# Nanobody mutations against an Afipia DUF982 protein

A helical glutamate, flanked by hydrophobic side chains, sat at the centre of the modelled binding site on the target, a DUF982 domain-containing protein from Afipia. All structures and outcomes here were computed rather than measured, with each effect judged by comparing predicted interfaces.

Target sequence: MPWNSRFIKPIVPAKGRPIATLKDALDYISALPPSEQSAITQEIADAVEMAARGSGPLRPTEACMVRLVHGPIAIADEAPAEQPVTVRRGRPS

Starting nanobody (VHH): QVQLQESGGGLVQAGGSLRLSCAASGRISDLTLMGWFRKAPGKEREFVAAIFILIGITYYADSVKGRFAFSRDNAKNTVYLQMNSLKPEDTAVYYCVAREPAGSLWFRPDGINYWGQGTQVTVSS

The predicted pose of the binder on its target:
Amino acid sequence: MPWNSRFIKPIVPAKGRPIATLKDALDYISALPPSEQSAITQEIADAVEMAARGSGPLRPTEACMVRLVHGPIAIADEAPAEQPVTVRRGRPS
Amino acid sequence: QVQLQESGGGLVQAGGSLRLSCAASGRISDLTLMGWFRKAPGKEREFVAAIFILIGITYYADSVKGRFAFSRDNAKNTVYLQMNSLKPEDTAVYYCVAREPAGSLWFRPDGINYWGQGTQVTVSS
């Protein structure tokens, strides 16, 4: 699927533009401050990239984005390990 | 350090089934993905199936969708690949794989941190 693939309904964050496409989703995750980055935001970014490449499911990825934007991700509060991990971004091909 | 131990490979006739297993041990709390790649003669390593551990999404290569089923036993840190309707083109060494966060975001060999030793699957016509 191309990066312009659309969610069923745009995800509207408290601040910033609506997240309507896979590209918007990756842009949102990439713009999160380092204090909000975690292993789970990286898995979601990976899932977004896989969906954009046509190799992953769009609907489960959309559900993860909804939970990221509108609710706490249960694993985001795990005890700290060594984790200064920057979210890696794919680029639209 | 993570160790991956595969089992379950073998010889099977086309149309048959096999179930691969992979047990993970060591510092497994940092893993974000477990899955399977394969290497066929004369071909590059290719992605087969994987799961993101924290968000639970499972992925399959197009060539195996509908025929292979990935599952996980969290209590034993073990993943399985049930391979049904096997074809001669599925003949390969199958590798259990795992990755930590900080790697490549794509399912490519260079985005994998840990590789098992591989188990041979041979599908005769």
């Amino acid at each position: 699927m191309p990066w312009n693939s659309r969610f069923i309904k745009p995800i509207v964050p408290a601040k910033g533009r609506p997240i309507a496409t896979l590209k918007d989703a990756l842009d949102y995750i990439s713009a999160l401050p380092p204090s909000e980055q975690s292993a789970i935001t990286q898995e979601i970014a990976d899932a977004v990239e896989m969906a954009a490449r046509g190799s992953g499911p769009l609907r489960p990825t959309e559900a993860c984005m909804v939970r990221l934007v509108h609710g706490p991700i249960a694993i985001a509060d795990e005890a700290p390990a060594e984790q200064p991990v920057t979210v890696r971004r794919g680029r639209p091909s | 350090q993570v160790q991956l131990q595969e089992s379950g490979g073998g010889l099977v006739q086309a149309g048959g089934s096999l179930r691969l297993s992979c047990a993970a041990s060591g510092r497994i709390s940092d893993l974000t993905l477990m899955g399977w790649f394969r290497k066929a003669p004369g071909k590059e390593r290719e992605f087969v199936a994987a799961i993101f551990i924290l968000i639970g999404i499972t992925y399959y290569a197009d060539s195996v969708k509908g025929r292979f089923a990935f599952s996980r036993d969290n209590a034993k840190n073990t993943v399985y690949l049930q391979m049904n309707s096997l074809k001669p083109e599925d003949t390969a060494v199958y590798y259990c794989v795992a990755r930590e966060p900080a790697g490549s975001l794509w399912f490519r060999p260079d985005g994998i941190n840990y590789w098992g030793q591989g188990t041979q699957v041979t599908v005769s016509s």

Numbering is sequential along each chain, with no antibody scheme. That glutamate, target E43, lay against binder T32 in CDR1 and F52, L54 and I55 in CDR2. Binder I57 and Y59 reached toward the target loop around P57. In CDR3, R99 paired with target D46, and F107 rested on target M50. Each mutant was made from the current lead, initially this starting design.

## 1. L54P+G103T+F107Y

With L54P+G103T+F107Y, the modelled interface deteriorated sharply. Binder L54 had touched target A39 and I40 and hydrogen-bonded to E43 through its backbone. F107 had met target M50, while G103 had no stable partner. The mutant could not be placed reliably. Proline lacks a backbone NH and tyrosine adds a polar hydroxyl, so either may have disturbed a contact.

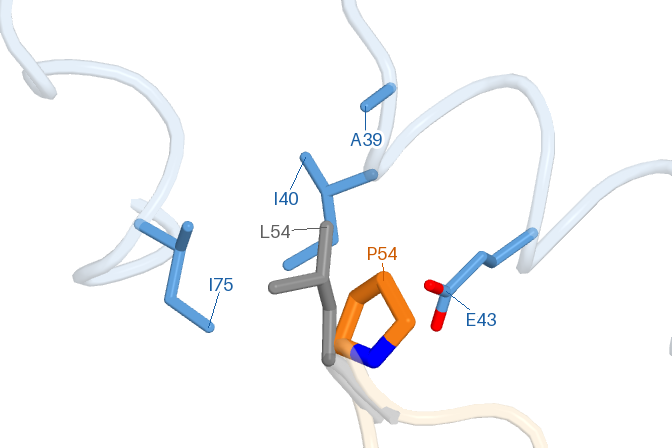
L54P near target A39, I40 and E43, with the old side chain gray, the new one orange and target residues blue. The close-ups each come from a single predicted structure, whose polar contacts are dashed; a bond that most other predictions lack is treated as absent in the text.

## 2. L54I+I57Y

L54I+I57Y scored far below the current lead. These CDR2 residues had occupied separate patches, L54 by target A39 and I40, and I57 by target P57 and P60. The new arrangement was uncertain, but branching nearer the backbone at 54 or a bulky ring at 57 could have spoiled the fit.

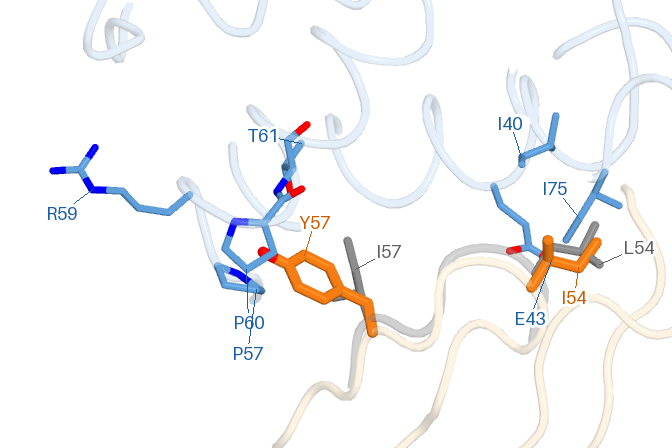
L54I+I57Y with target I40, E43, P57 and P60.

## 3. R99Y+L105E

By the model, R99Y+L105E was much less likely to bind. Binder R99 had formed a salt bridge with target D46, and L105 had grazed target D46 and E49. No dependable complex emerged. Removing a positive charge while adding a negative one plausibly made CDR3 a poor match for this acidic surface.

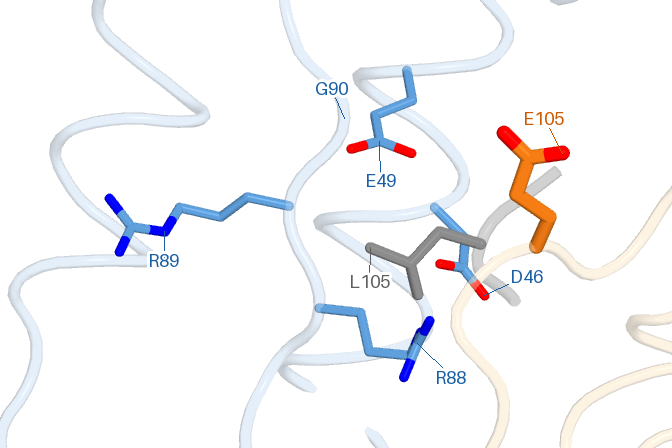
L105E beside target D46 and E49.

## 4. I57V+P101Q

Predicted affinity fell with I57V+P101Q. Binder I57 had leaned on target P57 and P60, whereas P101 in CDR3 only brushed target A39 and Q42. Valine offers less hydrophobic surface, and losing proline can loosen a loop, but the mutant's position was too uncertain to support either explanation.

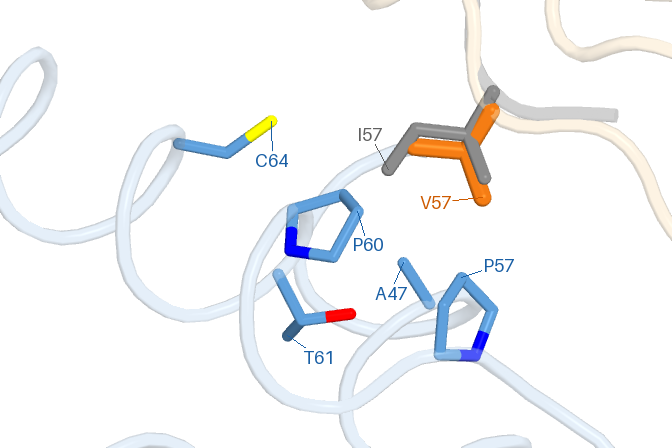
I57V among target P57, P60, T61 and C64.

## 5. T32I+I53H

T32I+I53H brought a steep fall in predicted affinity. Binder T32 had packed against target E43, which I53 in CDR2 touched only lightly. The new contacts were unresolved. Replacing a small hydroxyl-bearing residue with a larger hydrocarbon may have been unfavorable beside a carboxylate, though the histidine could also have been responsible.

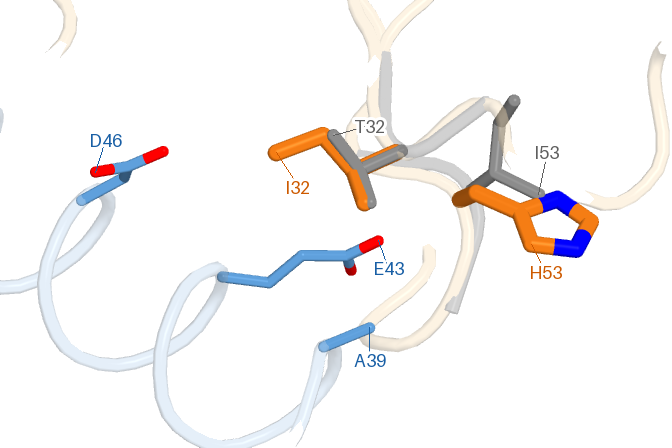
T32I+I53H near target A39, E43 and D46.

## 6. Y59K+S104Y

The modelled interface deteriorated greatly under Y59K+S104Y. Binder Y59 had covered target M50, G56 and P57, while S104 in CDR3 had no lasting contact. The model found no convincing placement. A flexible, charged lysine was probably a poor substitute for a flat ring on that patch, although the added bulk at 104 was not tested separately.

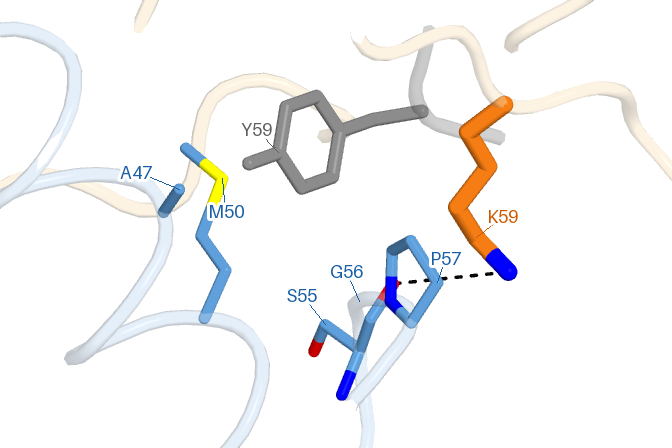
Y59K with target M50, G56 and P57.

## 7. I57F+Y59N

I57F+Y59N scored below the current lead. Both original side chains had rested on target P57, with I57 also reaching target P60 and Y59 target M50. The binding geometry became unclear. Enlarging one residue while making the other small and polar may have broken their joint fit around the target loop.

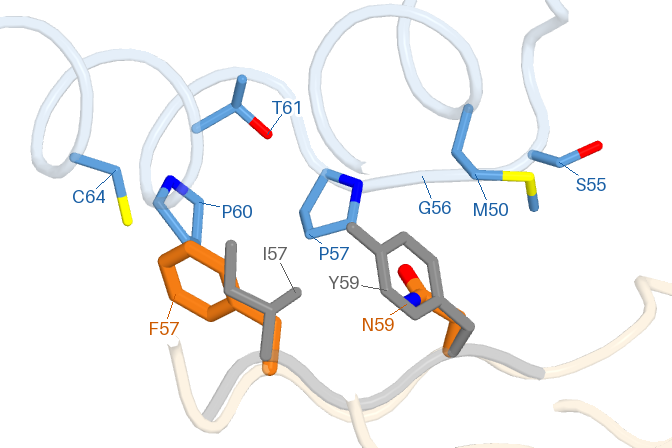
I57F+Y59N around target M50, P57 and P60.

## 8. I57F+A102L+G103D

Predicted affinity fell sharply for I57F+A102L+G103D. Binder I57 had contacted target P57 and P60. In CDR3, A102 had skimmed target Q42 and G103 had no regular partner. Without a trustworthy pose, crowding by the larger side chains and repulsion between the new aspartate and the acidic helix both remained possible.

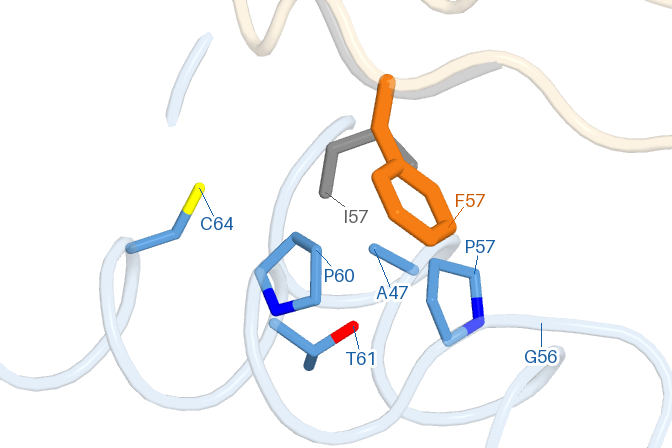
I57F near target P57, P60, T61 and C64.

## 9. I57N+R108Q

I57N+R108Q left the nanobody far less likely to bind, by the model. Binder R108 in CDR3 had been close to the like-charged target R53, and I57 had lain on target P57 and P60. The mutant had no well-defined docking. Any relief from removing the charge may have been outweighed by putting a polar amide against the prolines.

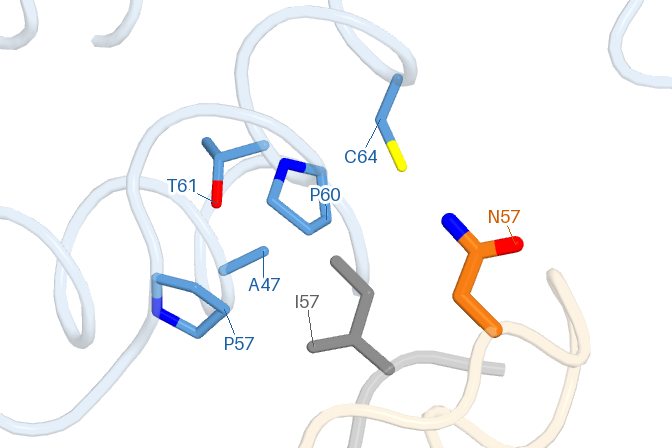
I57N alongside target P57, P60 and C64.

## 10. F52H+Y59V

F52H+Y59V scored far below the current lead. Binder F52 had spanned target E43, D46 and A47, and Y59 had extended the contact to target M50, G56 and P57. Both replacements were smaller, which suggested lost packing, although the model could not settle on a bound arrangement.

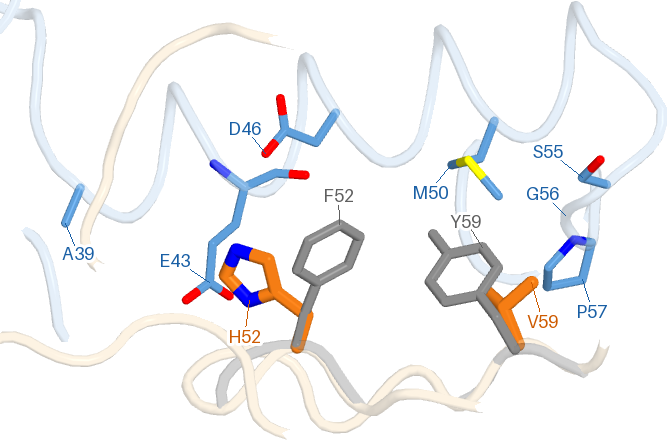
F52H+Y59V with target E43, D46, M50 and P57.

## 11. I55L+R99L+S104G

I55L+R99L+S104G caused a large deterioration in the modelled interface. Binder I55 had nestled among target I40, E43, I44 and C64, R99 had paired with target D46, and S104 had no consistent contact. No reliable new contacts could be assigned. The altered branching at 55, the lost charge and a more flexible CDR3 were all possible causes.

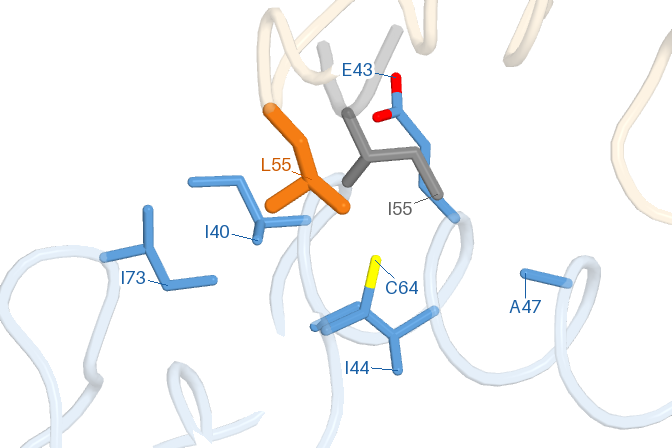
I55L among target I40, E43, I44 and C64.

## 12. F52L+I55Y+L105F

With F52L+I55Y+L105F, predicted affinity fell steeply, and the starting design remained the current lead. Binder F52 and I55 had both pressed on the target helix around E43, while L105 lay at the fringe by target D46 and E49. The mutant's placement was doubtful. Tyrosine may have been too large for the hydrophobic spot that I55 filled, but its effect was not isolated.

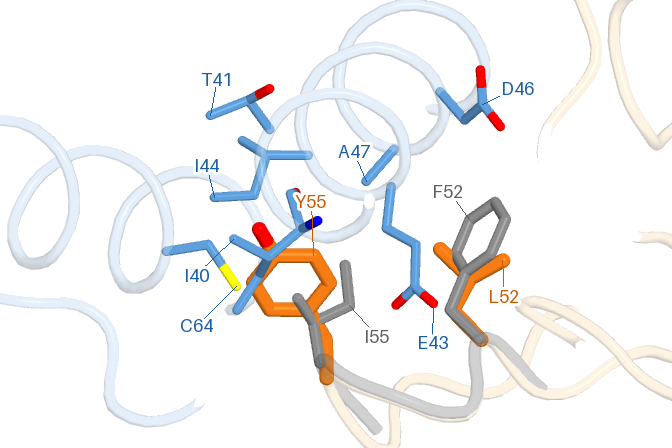
F52L+I55Y near target I40, E43, I44 and D46.

## 13. F52R+L105F

With F52R+L105F, predicted affinity rose steeply, and this mutant became the current lead. Binder R52 kept the phenylalanine's packing against target D46 and A47 and formed a salt bridge with E43. Binder position 105 lost its light touch on target D46 and E49. The nanobody also shifted, giving up the backbone hydrogen bonds from L54 and I55 to target E43 and the salt bridge from R99 to target D46.

Arginine plausibly suited this helix because its aliphatic stem can pack while its tip pairs with a carboxylate. L105F had also appeared in mutant 12, which made F52R the likelier cause, but neither was tested alone.

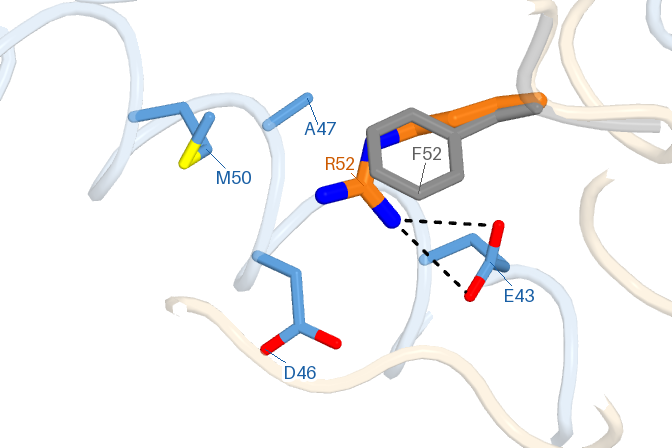
F52R beside target E43, D46, A47 and M50.

## 14. G56D+I57R

G56D+I57R was much less likely to bind than the current lead, by the model. Binder I57 had by now been resting on target C64 as well as P57 and P60, while G56 had no persistent contact. The mutant yielded no credible pose. A charge on this nonpolar patch may have been costly, as may the loss of glycine's backbone freedom in CDR2.

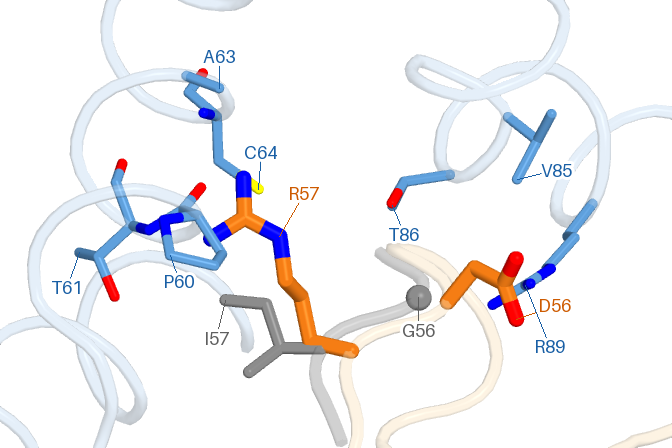
G56D+I57R near target P60, T61 and C64.

## 15. S104T+W106K

The modelled interface improved with S104T+W106K, and both CDR3 mutations were carried forward. Binder S104 had hydrogen-bonded to target E49. In a shifted pose, T104 kept that bond, added one to target D46 and packed against target D46 and M50. Binder W106 had lain on M50, whereas K106 had no stable partner. Threonine's extra methyl may have helped the packing, or removing the tryptophan may have let the loop settle differently.

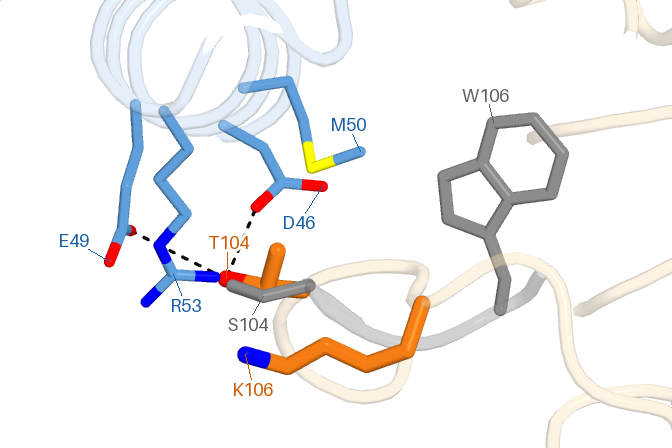
S104T+W106K with target D46, E49, M50 and R53.

## 16. D30S+F107L

D30S+F107L scored about level with the current lead and was not kept. Binder position 30 in CDR1 had no regular target contact before or after. F107 had touched target M50 and S55, and L107 retained only M50. The pose moved, and binder T104 also lost its packing on M50. Those contacts appeared dispensable here, or their loss was offset.

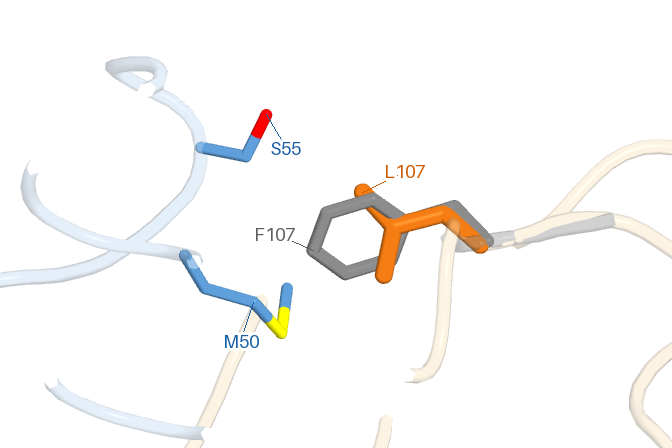
F107L beside target M50 and S55.

## 17. I28T+T58I+D110E

I28T+T58I+D110E scored above the current lead and replaced it. Binder positions 28 in CDR1 and 110 in CDR3 had no lasting target contact in either form, and position 58 in CDR2 only grazed target P57 throughout. Their own contacts therefore did not explain the gain.

The effect may have been indirect, since the nanobody shifted. Binder A102 gained packing against target A39 and Q42, and the G103 backbone hydrogen-bonded to target E43. Meanwhile, binder T32 left E43, and T104 lost its hydrogen bond and packing with target D46.

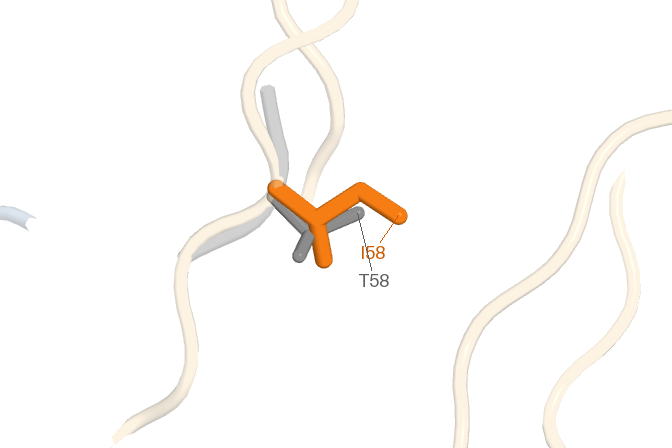
T58I, with no target residue near enough to be drawn.

## 18. L54Y+I55V

L54Y+I55V made the modelled interface deteriorate sharply and was not carried forward. Binder L54 had covered target A39 and I40. I55 had packed against target E43, I44 and C64, with a backbone hydrogen bond to target R67. The model could not position the mutant with confidence. Tyrosine may have crowded the helix, or valine may have left a gap.

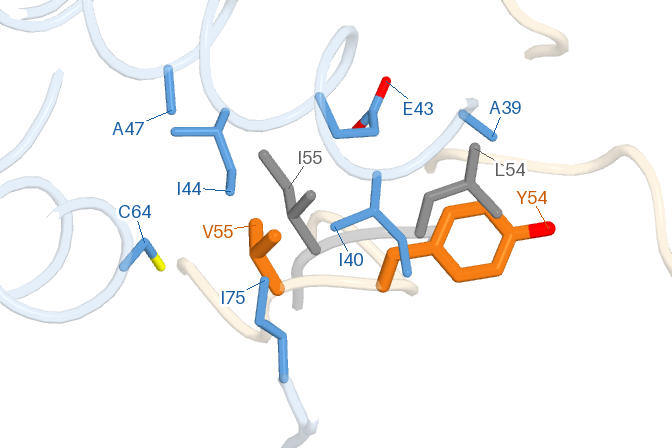
L54Y+I55V among target A39, I40, E43, I44 and C64.

## The final design and what the predictions favored

Mutant 17 was the best design overall, carrying I28T+F52R+T58I+S104T+L105F+W106K+D110E. It scored far above the start, and its interface was predicted with confidence.

Final sequence: QVQLQESGGGLVQAGGSLRLSCAASGRTSDLTLMGWFRKAPGKEREFVAAIRILIGIIYYADSVKGRFAFSRDNAKNTVYLQMNSLKPEDTAVYYCVAREPAGTFKFRPEGINYWGQGTQVTVSS

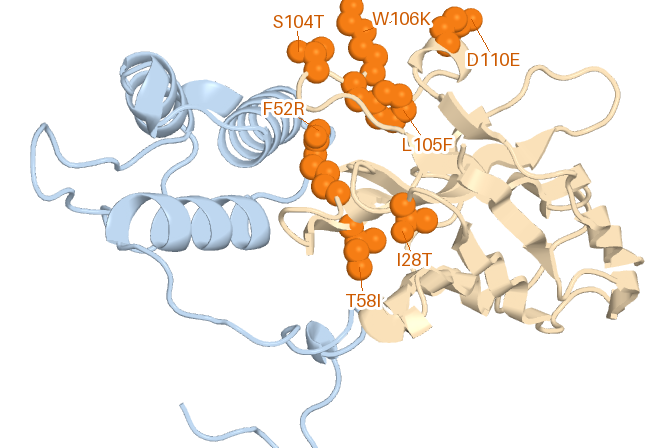
The final complex, with the target pale blue, the binder pale orange and side chains that differ from the start as orange spheres.

The predictions favored a long, positively charged side chain at binder position 52. In the final model, R52 formed salt bridges with target E43 and D46 while packing on D46 and A47. CDR3 met the same helix through the small A102, against target A39, Q42 and E43, and through backbone hydrogen bonds from G103 to target E43 and from F105 to target D46. At binder position 107, phenylalanine or leucine appeared adequate to cover target M50.

They also favored keeping the hydrophobic face of CDR2: leucine at 54 for target A39 and I40, isoleucine at 55 for target I44 and C64, isoleucine at 57 for target P57, P60, T61 and C64, and a tyrosine ring at 59 for target M50, G56 and P57. Every mutant that altered one of these lost predicted affinity, even with a conservative replacement, although each carried more than one mutation. With that caveat, the predictions favored avoiding changes of size, branching or polarity on this face, and avoiding new negative charges in CDR3 near the target's acidic helix.